The target was an FMN-dependent NADPH-azoreductase, a flavin enzyme that reduces azo compounds. The binder was a 75-residue minibinder.

Target sequence: MPHALLGLSGALRAGSTNSALLREAARLYGADTYAQADLNLPLYDGDLEDSDGIPALVDMLVRQIAAADAVLISTPEYNGAVTGVLKNALDWISRHSEKPLVDKPVAIMSAAAGRAGGVRAQTMLRTCLVAFRPRIALAPEVGIADSGKAFDDNGRFVSDRSAASVTTLMDALKADVTS

Starting binder: DKASEEDRKAVFEELDRAIERVKSGKLSPRARATLLNILTQFREFAKEKEEALKEMKSEDLKRQLKSQLSVLESQ

In silico complex, binder last:
């Protein structure tokens, strides 16, 4: 039984539907623990790295990723793409000597107001992750459309179809963790 | 502004309280072991990196602590 999931949300605001998606996905997975990482990092800057080294915030993020059995990544779709927050986090992680994403089981998903539910952002995110060599779960794409109405007051999916698609993704992720 | 000594002490105090809550709580043995591992590893890291904590902004330190303690919300 996998023990600990870590969520990476491409949106920083606390009320983001992408955070809600991650929480509900972790619940449907049946994880022992779930945490959401803090991606409010300084913008990557080589001069900052040269003068100060890897920021403590990045060290803490890397340790969170390393300690997790699997990572869930949810992105909104800004301008048809992955968010600057996620890209910036990946840029910093790539500078760290520890490679916490190599072979790490990862599930990607998206929530967006549009009918496509952010699937274009997922395509770009997949490309961004190639160099990190994670084990991305193989399942039908999960993009939660009309995200403002997707969750009830308890944070559960309103749609049975959404719950089923996320459950399918979580089952694939769980298979990767236990293989 | 940079985290004060008081801010940094509060981090360790909150971590210690969280660890005690997990030890004394009604959790399955596996959930307890997982939470203790996560919280104690973070505490050890924070102690190891004590000088770096002095250079962090207070708001960043508090936000990071909230992120680390979010594991307790899943219980």
């Amino acid at each position: 039984m996998p023990h600990a999931l870590l969520g990476l949300s491409g949106a920083l605001r606390a009320g983001s539907t992408n955070s809600a998606l991650l929480r509900e996905a972790a619940r449907l997975y049946g994880a022992d623990t779930y945490a959401q990482a803090d991606l409010n990092l300084p913008l990557y800057d080589g001069d900052l790295e040269d003068s100060d080294g890897i920021p403590a915030l990045v060290d803490m993020l890397v340790r969170q990723i390393a300690a997790a059995d699997a990572v869930l990544i949810s992105t909104p779709e800004y301008n048809g793409a992955v968010t600057g927050v996620l890209k910036n986090a990946l840029d910093w992680i790539s500078r760290h000597s520890e490679k916490p994403l190599v072979d790490k089981p990862v599930a990607i998903m998206s929530a967006a107001a549009g009918r496509a539910g952010g699937v274009r952002a997922q395509t770009m995110l997949r490309t961004c992750l190639v160099a990190f060599r994670p084990r991305i779960a193989l399942a039908p794409e999960v993009g939660i459309a009309d995200s403002g109405k997707a969750f009830d007051d308890n944070g559960r999916f309103v749609s049975d179809r959404s719950a089923a698609s996320v459950t399918t993704l979580m089952d694939a992720l769980k298979a990767d963790v236990t293989s | 502004d940079k985290a004060s000594e008081e801010d940094r002490k509060a981090v360790f105090e909150e971590l210690d309280r969280a660890i005690e809550r997990v030890k004394s709580g009604k959790l399955s043995p596996r959930a307890r072991a997982t939470l203790l591992n996560i919280l104690t590893q973070f505490r050890e890291f924070a102690k190891e990196k004590e000088e770096a904590l002095k250079e962090m902004k207070s708001e960043d330190l508090k936000r990071q602590l909230k992120s680390q303690l979010s594991v307790l919300e899943s219980q």

The site comprised a target helix bearing Leu57, Asp59, Met60, Arg63 and Gln64, the neighbouring stretch from Asp32 to Asn40, and the amino terminus. The binder faced it mainly with its second and third helices. All structures were models, and effects on binding were predicted from them rather than measured. Every mutation below was made in the binder, on the incumbent, meaning the best design up to that point.

## Design 1: F45I, D60F, R63L

Binder Phe45 lay against target Asp59, Met60 and Arg63, and binder Asp60 against target Leu57. Binder Arg63 formed a salt bridge with target Asp38 and a hydrogen bond to the Asn40 backbone.

Together the mutations were predicted to weaken binding, and the starting design remained the incumbent. No reliable pose emerged. Leucine could not have kept the arginine's polar bonds, though any of the mutations may have contributed.

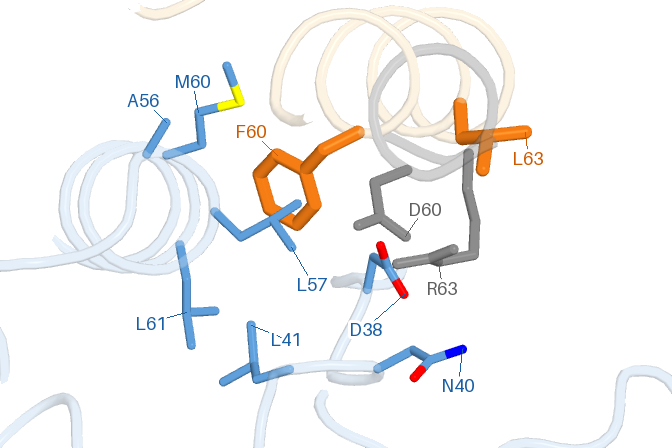
D60F and R63L overlaid on the earlier pose near target Asp38, Asn40 and Leu57, with old side chains gray, new ones orange and target residues blue. Dashes in these pictures mark polar contacts in a single prediction; a bond that most other predictions lack is treated as absent in the text.

## Design 2: Q64M, E73D

Binder Gln64 rested on target Met60, while Glu73, in a loop, had no lasting contact.

This design came out far ahead in the prediction and became the incumbent. Binder Met64 reached target Leu57 as well as Met60; Asp73 stayed unengaged. Binder Glu48 and Lys49 gained salt bridges to target Arg63 and Asp59 respectively, and binder Gln68 met Met60. Binder Gln41 lost its backbone hydrogen bond, and Val71 and Ser74 lost some packing. Replacing a polar amide with a flexible hydrophobic chain plausibly suited the nonpolar patch, although Q64M was never tested alone.

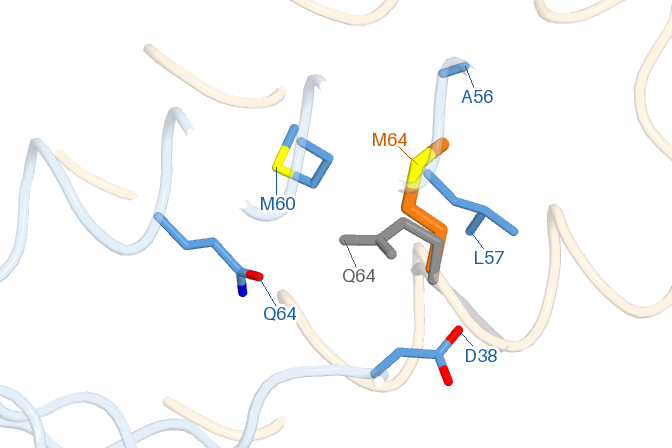
Q64M beside target Leu57, Met60 and Gln64.

## Design 3: K49R, S70P

Binder Lys49 paired with target Asp59, close to the like charge of target Arg63. Binder Ser70 hydrogen-bonded to the target's Gln36 backbone.

A much weaker binder was expected, and the model could not place it with confidence. Arginine preserved the charge, so suspicion fell more on proline, which lacks a hydroxyl and could have distorted the third helix.

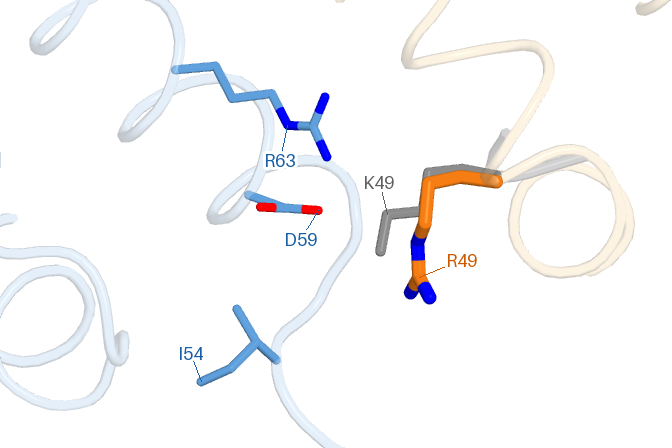
K49R superimposed on the earlier pose, near target Asp59 and Arg63.

## Design 4: S67L

Binder Ser67 made hydrogen bonds to target Gln64 and the backbone of target Gln36.

This single mutation was predicted to weaken binding sharply, leaving no dependable pose. Leucine is larger and its side chain cannot hydrogen-bond, so it probably crowded a tight spot while leaving polar groups unpartnered.

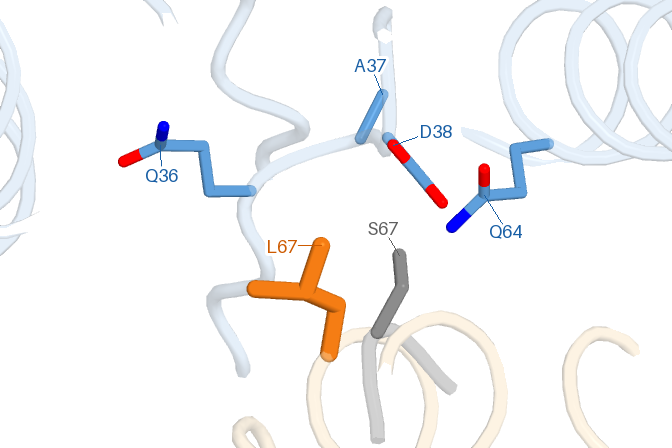
S67L among target Gln36, Ala37, Asp38 and Gln64.

## Design 5: D60H

Binder Asp60 sat against target Leu57.

The histidine variant fell far behind in the prediction, with its placement uncertain. That modest contact did not explain so large an effect. Since phenylalanine here had also been part of a losing design, a ring may have fitted poorly, or the negative charge may have mattered.

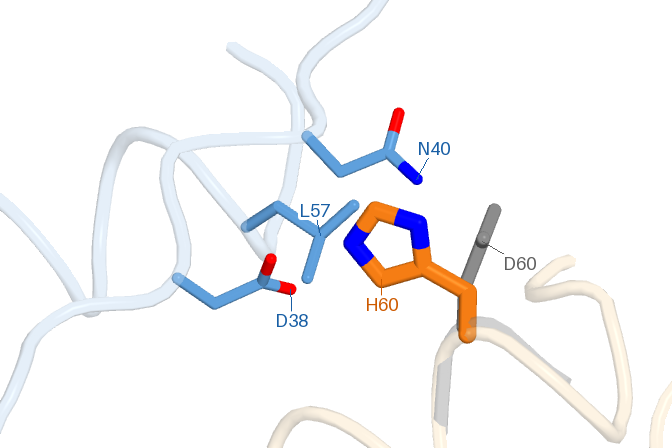
D60H laid onto the earlier pose, with target Asp38, Asn40 and Leu57.

## Design 6: F45W, E48P, V71F

Binder Phe45 covered target Ala56, Asp59, Met60 and Arg63. Binder Glu48 paired with that arginine, and binder Val71 leaned on target Thr33.

Predicted binding was much weaker, and no convincing complex formed. Proline removed the salt-bridging carboxylate and probably strained the second helix, while the larger aromatics may have clashed. Their effects could not be separated.

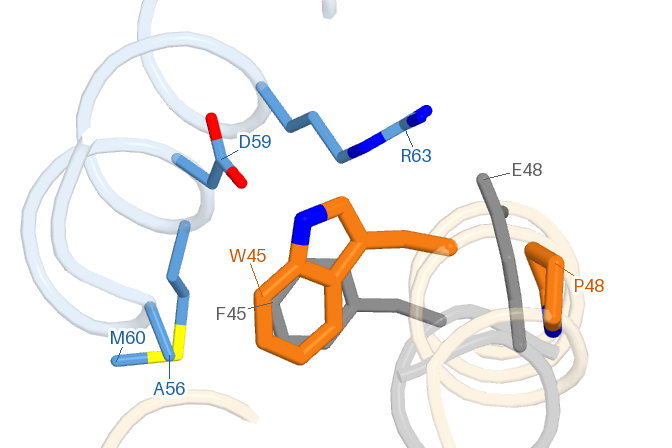
F45W and E48P facing target Ala56, Asp59, Met60 and Arg63.

## Design 7: R30K, F45A, Q68A

Binder Arg30 touched target Pro2 and formed a salt bridge with Asp32. Binder Phe45 spanned the target helix from Ala56 to Arg63, and binder Gln68 contacted target Met60 and Gln64.

The design came out behind the incumbent in the prediction. Lys30 kept Pro2 but lost the salt bridge, Ala45 retained only target Arg63, and Ala68 merely grazed Met60. The binder's Lys49 salt bridge and Ser70 hydrogen bond also disappeared. Shorter side chains apparently left the site less well covered.

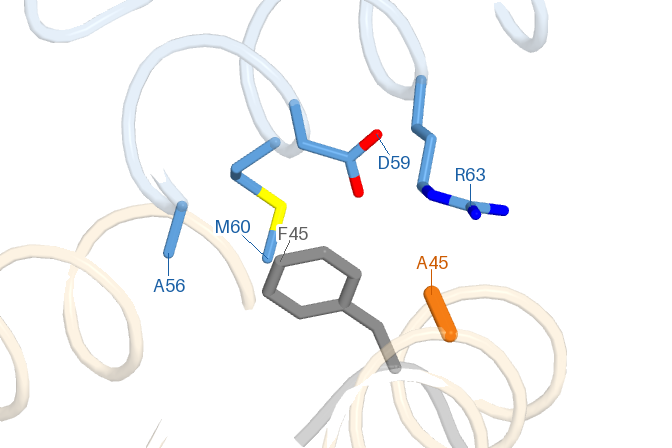
F45A opposite target Ala56, Asp59, Met60 and Arg63.

## Design 8: R30K, F45E, E48R

In the incumbent, binder Arg30 engaged target Pro2 and Asp32, Phe45 lay across the target helix, and Glu48 paired with target Arg63.

These mutations were predicted to weaken binding greatly, and the pose was unresolved. Repulsion was a plausible cause: in the incumbent's arrangement, binder Glu45 would have neighboured target Asp59, and binder Arg48 would have faced target Arg63.

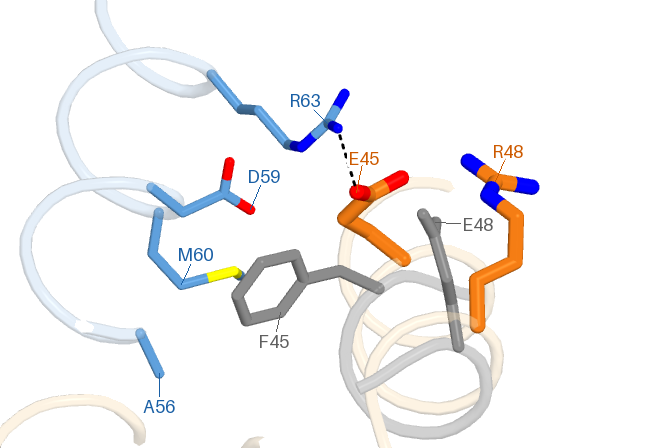
F45E and E48R near target Asp59, Met60 and Arg63.

## Design 9: Q41W, V71L, S74A

Binder Gln41 only brushed target Ala67, and Val71 touched target Thr33. Binder Ser74 packed against target Tyr34 and hydrogen-bonded to its backbone.

The result was expected to be a far weaker binder and had no trustworthy pose. Added bulk at binder position 41 or 71 may have obstructed docking, but nothing singled out a cause.

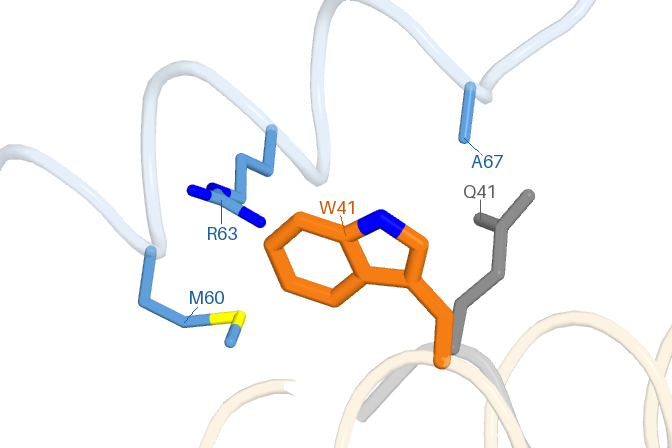
Q41W overlaid on the earlier pose beside target Met60, Arg63 and Ala67.

## Design 10: L27I, A31K, S74N

Neither Leu27 nor Ala31 of the binder touched the target consistently. Ser74 held its packing and hydrogen bond with target Tyr34.

The combination was predicted to strengthen binding and was carried forward as the incumbent. Binder Lys31 just reached target Asp32, Ile27 and Asn74 made no stable contact, and Gln75 lost its hydrogen bond to the Asp32 backbone. The contacts did not account for the gain, though lysine near an aspartate may have offered some attraction.

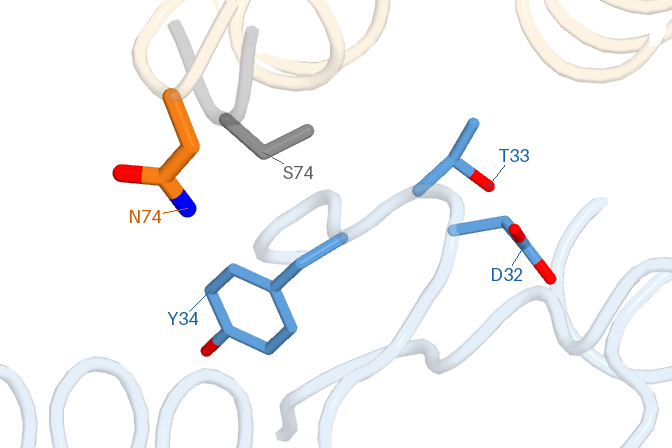
S74N alongside target Asp32, Thr33 and Tyr34.

## Design 11: I38R, E48M, K49Y

Binder Ile38 packed against target Thr33, while binder Glu48 and Lys49 formed salt bridges with target Arg63 and Asp59.

In the prediction this design trailed by a wide margin, without a settled pose. It had given up the charges complementing the target helix and put a long cation at a packing position; either change could have been costly.

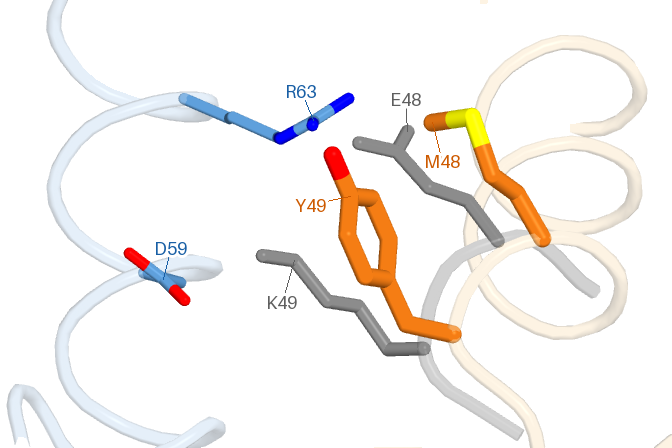
K49Y and E48M placed on the earlier pose, opposite target Asp59 and Arg63.

## Design 12: F45Y, N74Q

Binder Phe45 contacted target Asp59, Met60 and Arg63, whereas Asn74 had no regular partner.

The pair was predicted to weaken binding. Binder Tyr45 kept the packing and added a hydrogen bond to target Asp59, and Gln74 bonded to the target's Asp32 backbone. However, the salt bridges from binder Glu48 and Lys49 vanished. The tyrosine hydroxyl may have competed with Lys49 for Asp59, trading away more than it supplied.

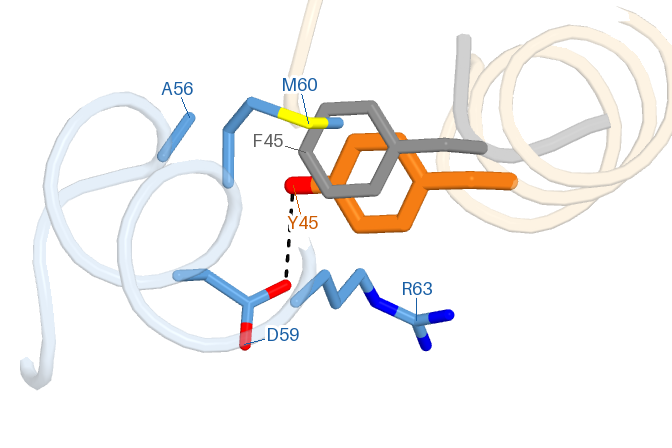
F45Y against target Ala56, Asp59, Met60 and Arg63.

## Design 13: R30M, I38V, F42Y

Binder Arg30 touched target Pro2 and paired with Asp32. Binder Ile38 rested on target Thr33, and Phe42 on target Met60.

This design was expected to bind much more weakly. Met30 only skimmed target Met1 and Asp32, and Val38 scarcely reached target Ala4 and Thr33. Tyr42 kept Met60 and added target Gln64. The lost salt bridge and thinner packing seemed likelier causes than the tyrosine, which was not tested separately.

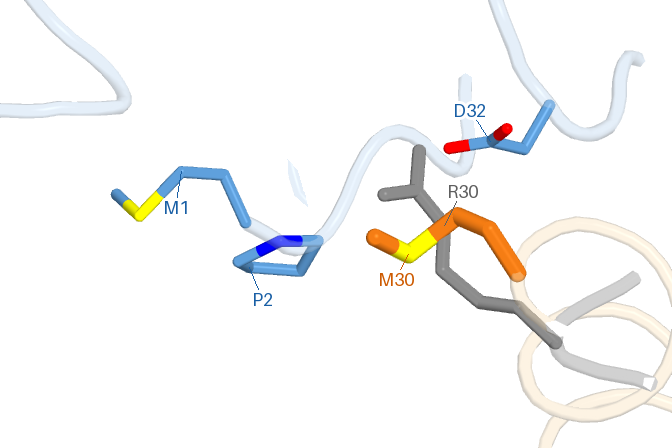
R30M near target Met1, Pro2 and Asp32.

## Design 14: M56F

Binder Met56, in the loop between the contacting helices, nestled against target Ala56 and Leu57.

Phenylalanine alone put the design far behind in the prediction, and no confident placement was found. Hydrophobicity was evidently not enough; a rigid ring probably could not follow the surface as flexible methionine did.

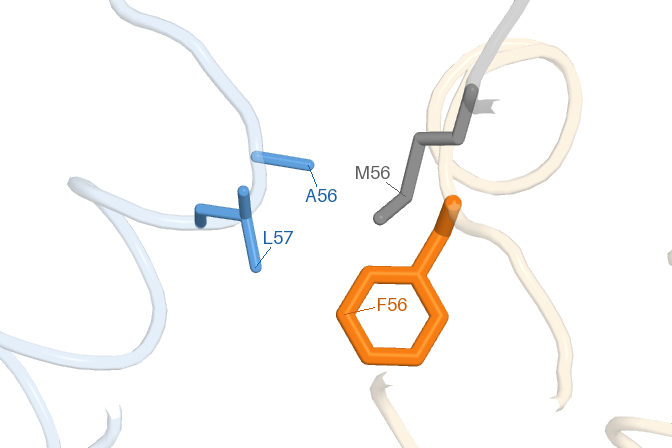
M56F superimposed on the earlier pose by target Ala56 and Leu57.

## Design 15: F42W

Binder Phe42 touched only target Met60.

The mutation was predicted to strengthen binding, and this design became the incumbent. Binder Trp42 kept Met60 and extended to target Arg63 and Gln64, while binder Lys49 gained packing against Asp59. The broader indole ring likely filled available space along the target helix.

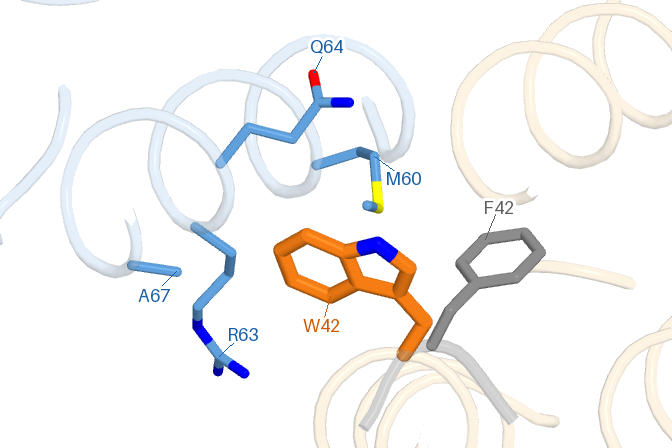
F42W beside target Met60, Arg63, Gln64 and Ala67.

## What the predictions favored

Design 15 was the best overall, carrying L27I, A31K, F42W, Q64M, E73D and S74N. It had a confidently modelled interface and was expected to be a far stronger binder than the start.

Final binder: DKASEEDRKAVFEELDRAIERVKSGKISPRKRATLLNILTQWREFAKEKEEALKEMKSEDLKRMLKSQLSVLDNQ

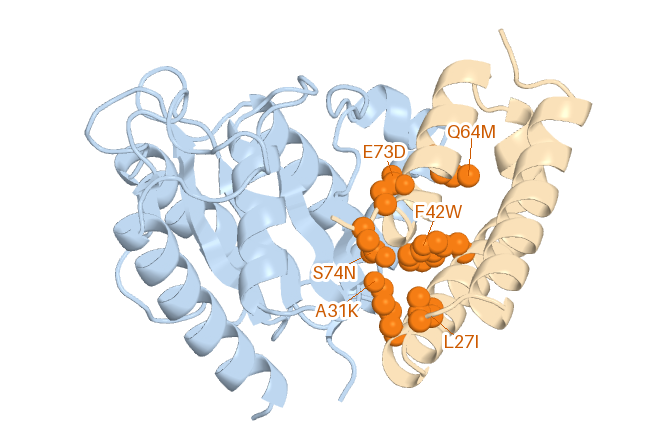
The final complex, with the target pale blue, the binder pale orange and side chains that differ from the start as orange spheres.

The predictions favored hydrophobic coverage of target Leu57 and Met60, with flexible methionines at binder positions 56 and 64, tryptophan at 42 and phenylalanine at 45. Around this core, the best design matched charges: binder Glu48 to target Arg63, Lys49 to target Asp59, Arg30 to target Asp32, and binder Arg63 to target Asp38. It also kept small, polar Ser67 by target Gln64, short, acidic Asp60 by target Leu57, and aliphatic Leu35, Ile38 and Val71 on target Thr33.

Single mutations argued most directly against leucine at binder position 67, histidine at 60 and phenylalanine at 56. Combined mutations suggested, less firmly, avoiding prolines in the contacting helices, replacements for Phe45, and removal or reversal of the paired charges.